# Mutating a nanobody against a link protein

The target is hyaluronan and proteoglycan link protein 3-like, from Euteleosteomorpha.

Target sequence: MDLAPGLRSYGQRLRLFHSYDAFCFSASVKGGVYFLKHLTKLNFTEAVQACAIDGSQIAKVGQLYAAWRMMGFDRCDAGWLADGSVRYPITKPRANCGPPEPGVRSFGFPPLYLKFGVYCYR

Starting nanobody, numbered sequentially: EVQLLESGGGLVQAGDSLRLSCAASGRILSLFNMGWFRQAPGKEREFVAAINRSDGSTYYADSVKGRFTISRDNAKNTVYLQMNSLKPEDTAIYYCAAGPPGPHFGLYNTSFVQYWGQGTQVTVSS

Modelled complex:
Amino acid sequence: MDLAPGLRSYGQRLRLFHSYDAFCFSASVKGGVYFLKHLTKLNFTEAVQACAIDGSQIAKVGQLYAAWRMMGFDRCDAGWLADGSVRYPITKPRANCGPPEPGVRSFGFPPLYLKFGVYCYR
Amino acid sequence: EVQLLESGGGLVQAGDSLRLSCAASGRILSLFNMGWFRQAPGKEREFVAAINRSDGSTYYADSVKGRFTISRDNAKNTVYLQMNSLKPEDTAIYYCAAGPPGPHFGLYNTSFVQYWGQGTQVTVSS
């Protein structure tokens, strides 16, 4: 899942580049990805609801990737994303936080009843 | 419905050995990476050791390497922590932990832990 640096054209697909594109693609989609503060970890259904209650929606993988790549978003916290994956974004690798390369790291698609945090997008 | 129950804690002298056991319910050892954390009085819970569910590889905190060994017995659904050459600074409540599967992301951070046991006290006198 890659977004190139800078602005990218999104043709060809309606979405993909232009302006509207892939993104859909302009400044109005520049809200933010954030890790929701919540007292307990959440299963997938609870995570979707928690973002909605907070006035947002569960983040998509591409939104998390864009936040990591473009904004330097870095959290060592496993969180649900809209596709049912669990991931966390690292720009600054460090001890006690996975392997030494930066990236949007993944726990795959764990069973939906397991409990994690959640990344939301508004 | 995951339950983890530690046992084997107690009071020992410096230099002694002690073996902790963590009896797990259900299919925990086949589904989760397993590990141990400890919490000394007034301190935050810290990682001690982990064992990867798929290949059995092990990971240890620097403070315990060479002295502690994590192992598992799938037939008994139990994880063990063999603690040798115990020191007073090993005094803590020891917690069994289960974390999500994954090849590189063991149980080295409390934020990744899915299930905790109740803990067992280990006290090492000088």

Every structure here, and every verdict on whether binding rises, falls or holds, is computed rather than measured.

## 1. P100S and P101Y

In the binder's CDR3 loop, Pro100 rests against target Phe107 and Phe116, while Pro101 grazes Phe107. The predicted interaction loses much of its strength against the starting design, which stays the running best. No reliable pose emerges, perhaps because the prolines help shape the loop.

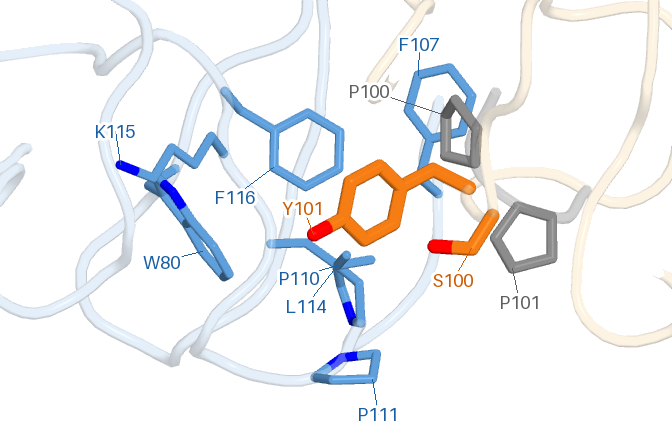
P100S and P101Y near target Phe107 and Phe116, with old side chains gray, new ones orange and target residues blue. Throughout, dashed lines are the polar contacts of just the one model drawn; the text counts only contacts that most of the models share.

## 2. N109L and F112R

Binder Asn109 brushes target Cys76 and Asn96; binder Phe112 sits among target Cys76, Asp77, Ala78, Tyr88 and Phe107. The mutant's modelled grip loosens sharply. It cannot be placed with confidence. Burying a charge beside aromatic rings is a plausible cause, though N109L may contribute.

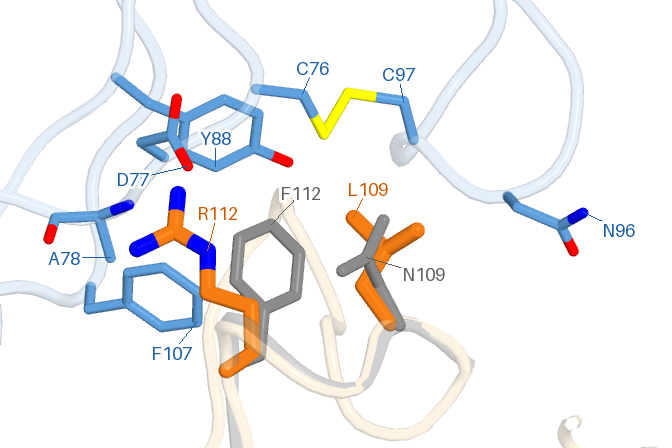
N109L and F112R near target Cys76, Tyr88, Asn96 and Phe107.

## 3. H104D

His104, also in CDR3, only skims target Pro99. With H104D, the binder is predicted to grip about the same, and the mutation is not kept. Aspartate finds no lasting partner, suggesting that the position matters little in this pose.

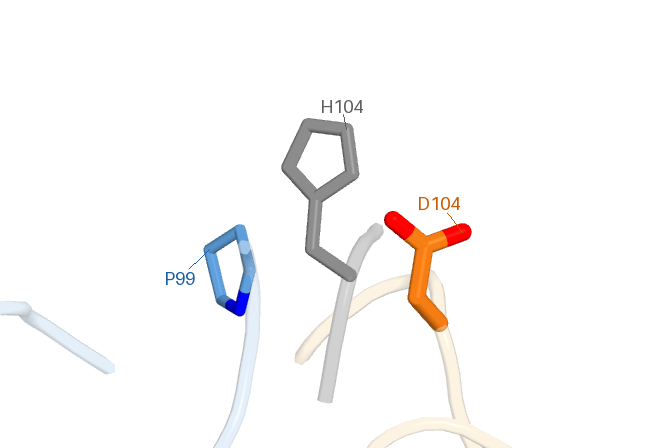
H104D beside target Pro99.

## 4. L31R and F112L

Leu31 in CDR1 has no stable target contact, while binder Phe112 occupies the patch around target Ala78, Tyr88 and Phe107. Predicted binding improves greatly, making this mutant the running best.

The pose shifts, and Leu112 meets target Ala78, Phe107 and Phe116. The backbone of binder Thr110 now hydrogen-bonds to target Lys41, and binder Ser111 touches target Asp77 and bonds to the Ala78 backbone. Leucine may let the loop settle differently while staying hydrophobic. Binder Arg31 makes no steady contact, but its contribution cannot be excluded.

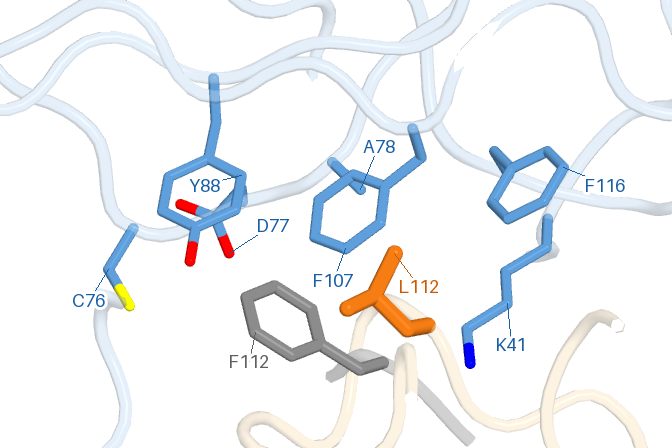
F112L among target Ala78, Tyr88, Phe107 and Phe116.

## 5. Y108Q and V113D

The binder is altered at Tyr108, which grazes target Asn96, and Val113, whose backbone hydrogen-bonds to target Lys41. Its computed grip is thereby greatly loosened. No dependable pose results, and the old contacts hardly explain so large a loss.

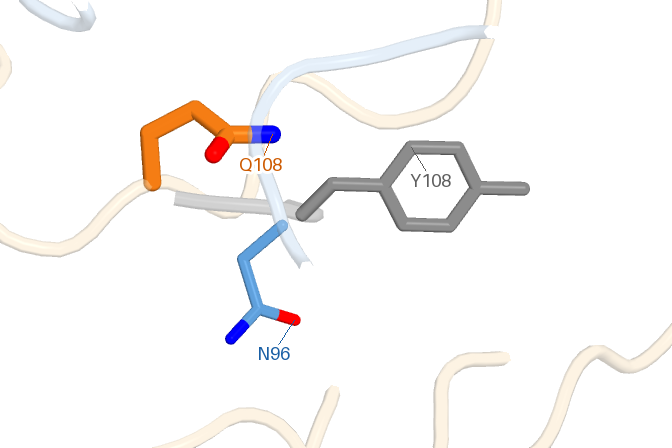
Y108Q near target Asn96.

## 6. H104D and L107A

Binder His104 now leans on target Phe107, whereas binder Leu107 has no steady partner. This mutant is expected to bind more tightly than the running best, and replaces it.

Asp104 lies against target Arg105 and hydrogen-bonds to the Ser106 backbone through both side chain and backbone. Ala107 touches target Arg105 and Phe107, its backbone bonding to Tyr88, and binder Pro103 reaches target Ser106. H104D was neutral earlier, so any benefit from it may depend on the shifted pose or the smaller alanine.

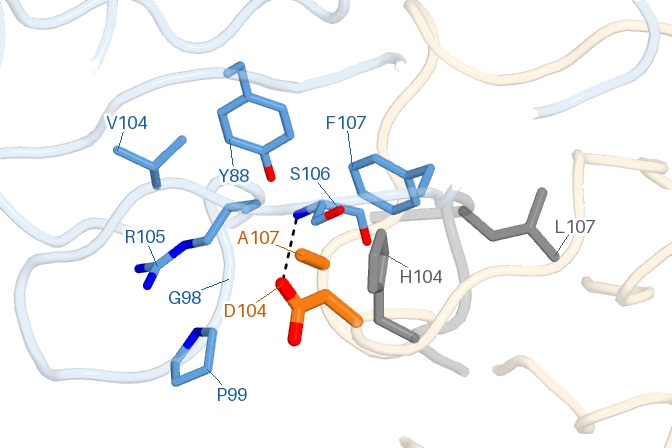
H104D and L107A near target Tyr88, Arg105, Ser106 and Phe107.

## 7. D104S and Q114I

Binder Asp104 engages target Arg105 and Ser106. Binder Gln114 lies along target Leu114 and Phe116 and hydrogen-bonds to the Lys115 backbone. The predicted interaction loses considerable strength. No convincing pose remains. Isoleucine cannot supply glutamine's hydrogen bond, which may matter, but the mutations are not separated.

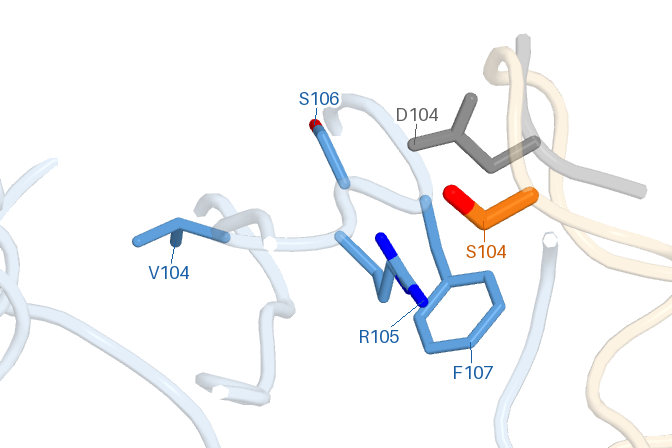
D104S beside target Arg105, Ser106 and Phe107.

## 8. G99L

Gly99, early in CDR3, makes no sustained target contact. The modelled grip tightens, and G99L joins the running best. Leucine has no steady target partner either, so contacts do not explain the gain; replacing flexible glycine might stabilize the loop.

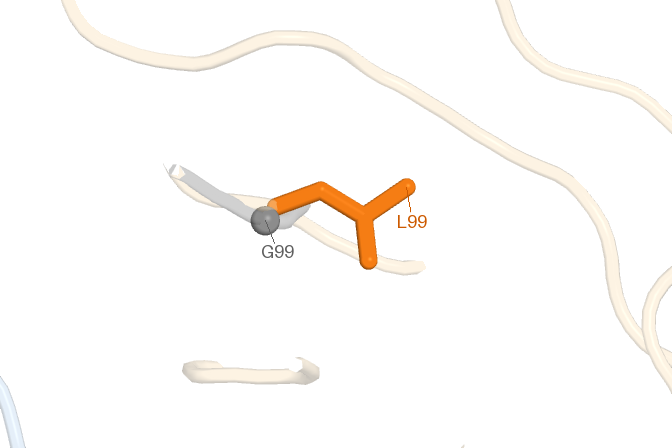
G99L, with no target residue close enough to draw.

## 9. Y108L and V113S

Binder Tyr108 now rests on target Phe107, and the Val113 backbone still bonds to target Lys41. With these mutations, the binder is predicted to grip far worse. Its placement becomes uncertain. Lost aromatic packing could be responsible, as could a change in loop shape without valine.

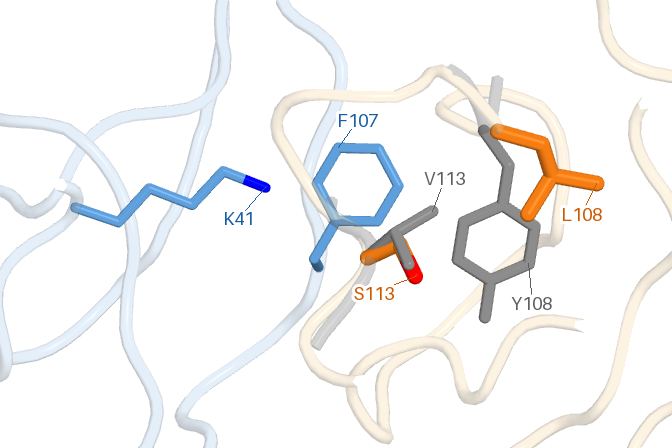
Y108L and V113S near target Lys41 and Phe107.

## 10. P103L and S111D

Binder Pro103 touches target Ser106 and Phe107. Binder Ser111 fits against target Asp77 and Ala78, bonding to the latter's backbone. Computed binding worsens markedly.

Asp111 keeps that bond and adds a backbone bond to target Lys41, but its negative charge probably repels nearby Asp77. Leu103 retains only Phe107, and binder Asp104 loses its Arg105 packing and backbone pairing with Ser106, so either mutation could be costly.

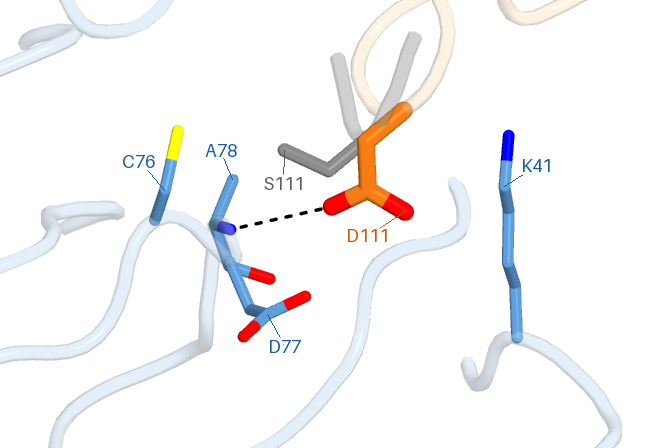
S111D near target Lys41, Asp77 and Ala78.

## 11. F32Y and L112F

The binder changes at CDR1's Phe32, which contacts target Leu114, and at Leu112, which contacts target Ala78, Phe107 and Phe116. Its predicted grip is much loosened.

Tyr32 only brushes Leu114. Phe112 recovers its original partners, while binder Pro103 leaves target Ser106 and Phe107. The larger ring may seat the loop less favorably despite its broader reach, although F32Y shares suspicion.

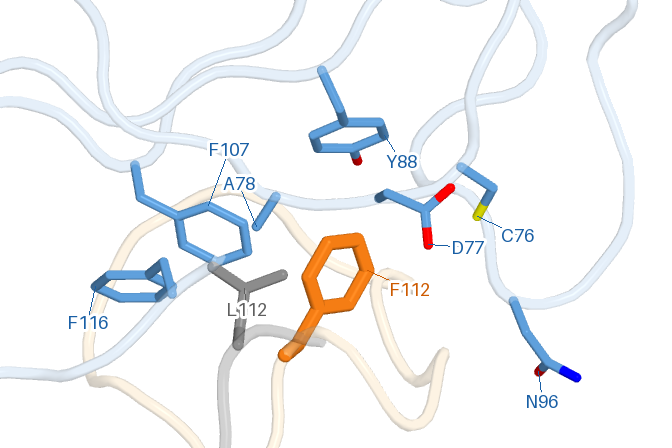
L112F among target Cys76, Asp77, Ala78, Tyr88 and Phe107.

## 12. P103K and L112N

Binder Pro103 meets target Ser106 and Phe107, and binder Leu112 covers target Ala78, Phe107 and Phe116. This mutant is expected to bind far less tightly than the running best. No trustworthy pose is found. Polar asparagine probably suits that greasy patch poorly, though lysine may also interfere.

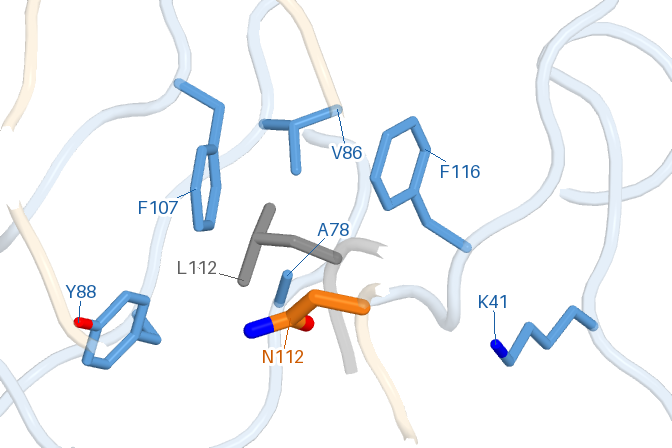
L112N near target Ala78, Val86, Phe107 and Phe116.

## 13. F32Y and S111A

Binder Phe32 touches target Leu114, while the hydroxyl of binder Ser111 bonds to the target's Ala78 backbone. The modelled interaction weakens greatly.

Tyr32 maintains its packing this time. Ala111 loses serine's contacts and makes only a backbone bond to target Lys41. The missing hydroxyl is a tempting explanation, but F32Y also accompanies the loss in mutant 11.

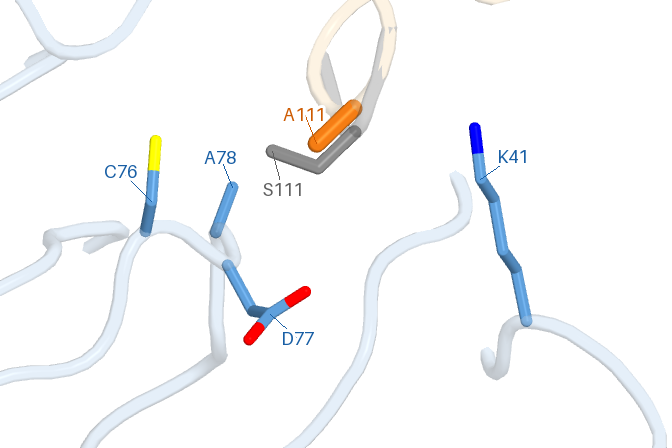
S111A near target Lys41, Asp77 and Ala78.

## 14. P100I and Q114Y

Binder Pro100 rests on target Phe116; binder Gln114 engages target Leu114, Phe116 and the Lys115 backbone. The predicted grip loosens severely. The mutant has no reliable pose, possibly because it sacrifices both proline's rigidity and glutamine's hydrogen-bond geometry.

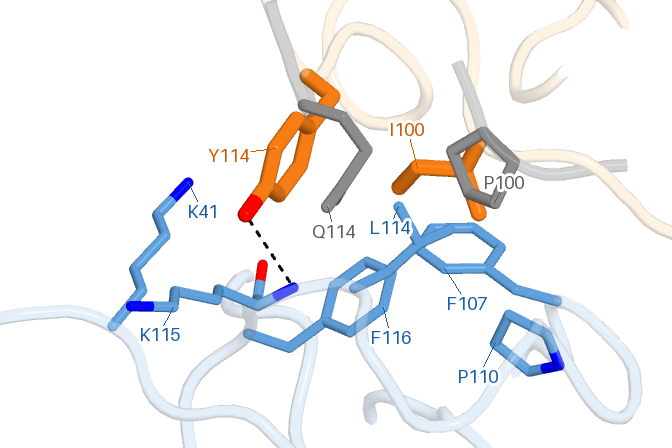
P100I and Q114Y near target Leu114, Lys115 and Phe116.

## 15. Y108F

Binder Tyr108, lying against target Phe107, gives up only its hydroxyl. With Y108F, the binder is predicted to grip much worse.

The ring moves to target Asn96. New contacts form elsewhere, but backbone hydrogen bonds vanish between binder Ala107 and target Tyr88, and between the binder's framework Phe47 and target Asn96. The hydroxyl may help organize the loop, though it shows no direct bond to the target.

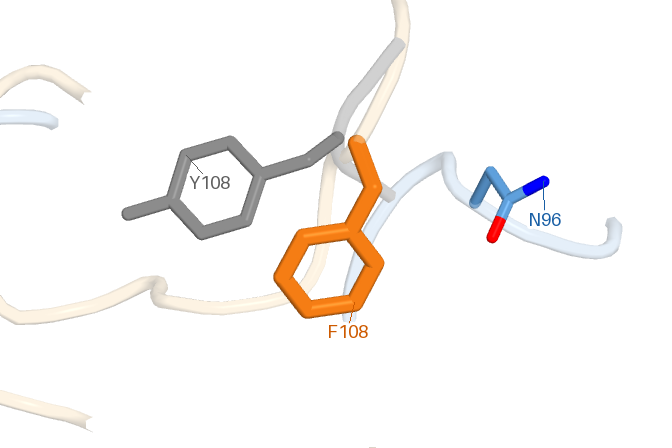
Y108F beside target Asn96.

## 16. Y108G

Here binder Tyr108 loses the whole side chain that meets target Phe107. Predicted binding worsens substantially. The pose shifts, Gly108 merely skims target Asn96, and binder Pro100 trades target Phe116 for Phe107. This again suggests that tyrosine supports the loop's arrangement.

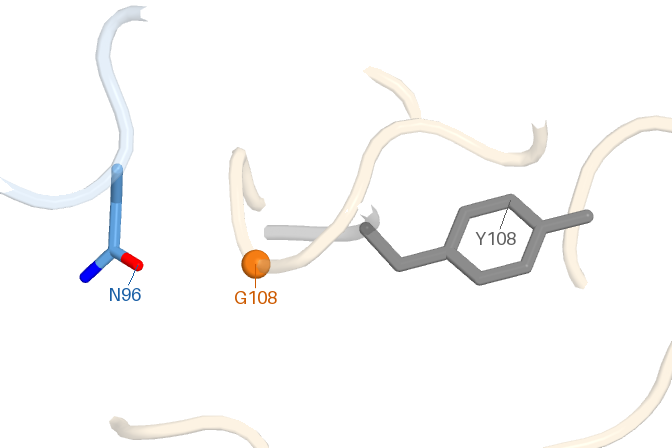
Y108G beside target Asn96.

## 17. P103E and L112A

The binder is altered at Pro103, against target Ser106 and Phe107, and Leu112, against target Ala78, Phe107 and Phe116. Its computed grip stays about as it was, and the running best stands.

Glu103 has no steady contact, Ala112 retains only Phe107, and binder Asp104 releases target Arg105 and Ser106. Binder Pro101 gains target Pro111, but the contacts do not readily explain why these losses are tolerated.

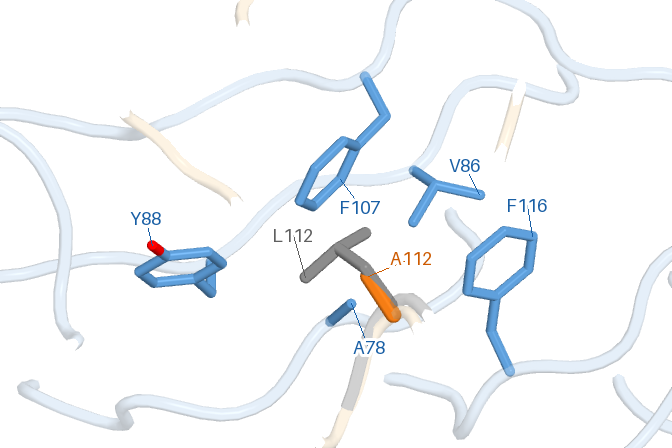
L112A near target Ala78, Phe107 and Phe116.

## What the target wants from a binder

The overall best is mutant 8, carrying L31R, G99L, H104D, L107A and F112L. Its interface is confidently modelled, and its predicted binding is far better than the starting design's.

Final sequence: EVQLLESGGGLVQAGDSLRLSCAASGRILSRFNMGWFRQAPGKEREFVAAINRSDGSTYYADSVKGRFTISRDNAKNTVYLQMNSLKPEDTAIYYCAALPPGPDFGAYNTSLVQYWGQGTQVTVSS

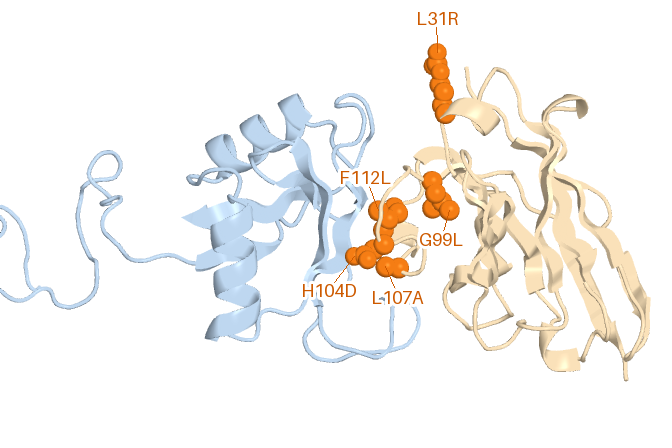
The final complex, with the target pale blue, the binder pale orange and mutated side chains as orange spheres.

The predictions favor a CDR3 that covers target Phe107 and Phe116 with nonpolar groups and hydrogen-bonds around them. At binder position 112 they favor leucine, with alanine tolerated alongside P103E. At 108 they favor tyrosine, which even phenylalanine cannot replace. Leucine beats glycine at 99, and Asp104 with Ala107 suits the target's Arg105–Phe107 strand, although the contacts of binder positions 103 and 104 appear dispensable in mutant 17.

Paired mutations argue, less decisively, for keeping binder Ser111 and Gln114, which bond to the target's backbone, along with Phe32, Pro100 and Val113. They also caution against charged or polar residues at binder position 112, and against an acid at 111 beside target Asp77.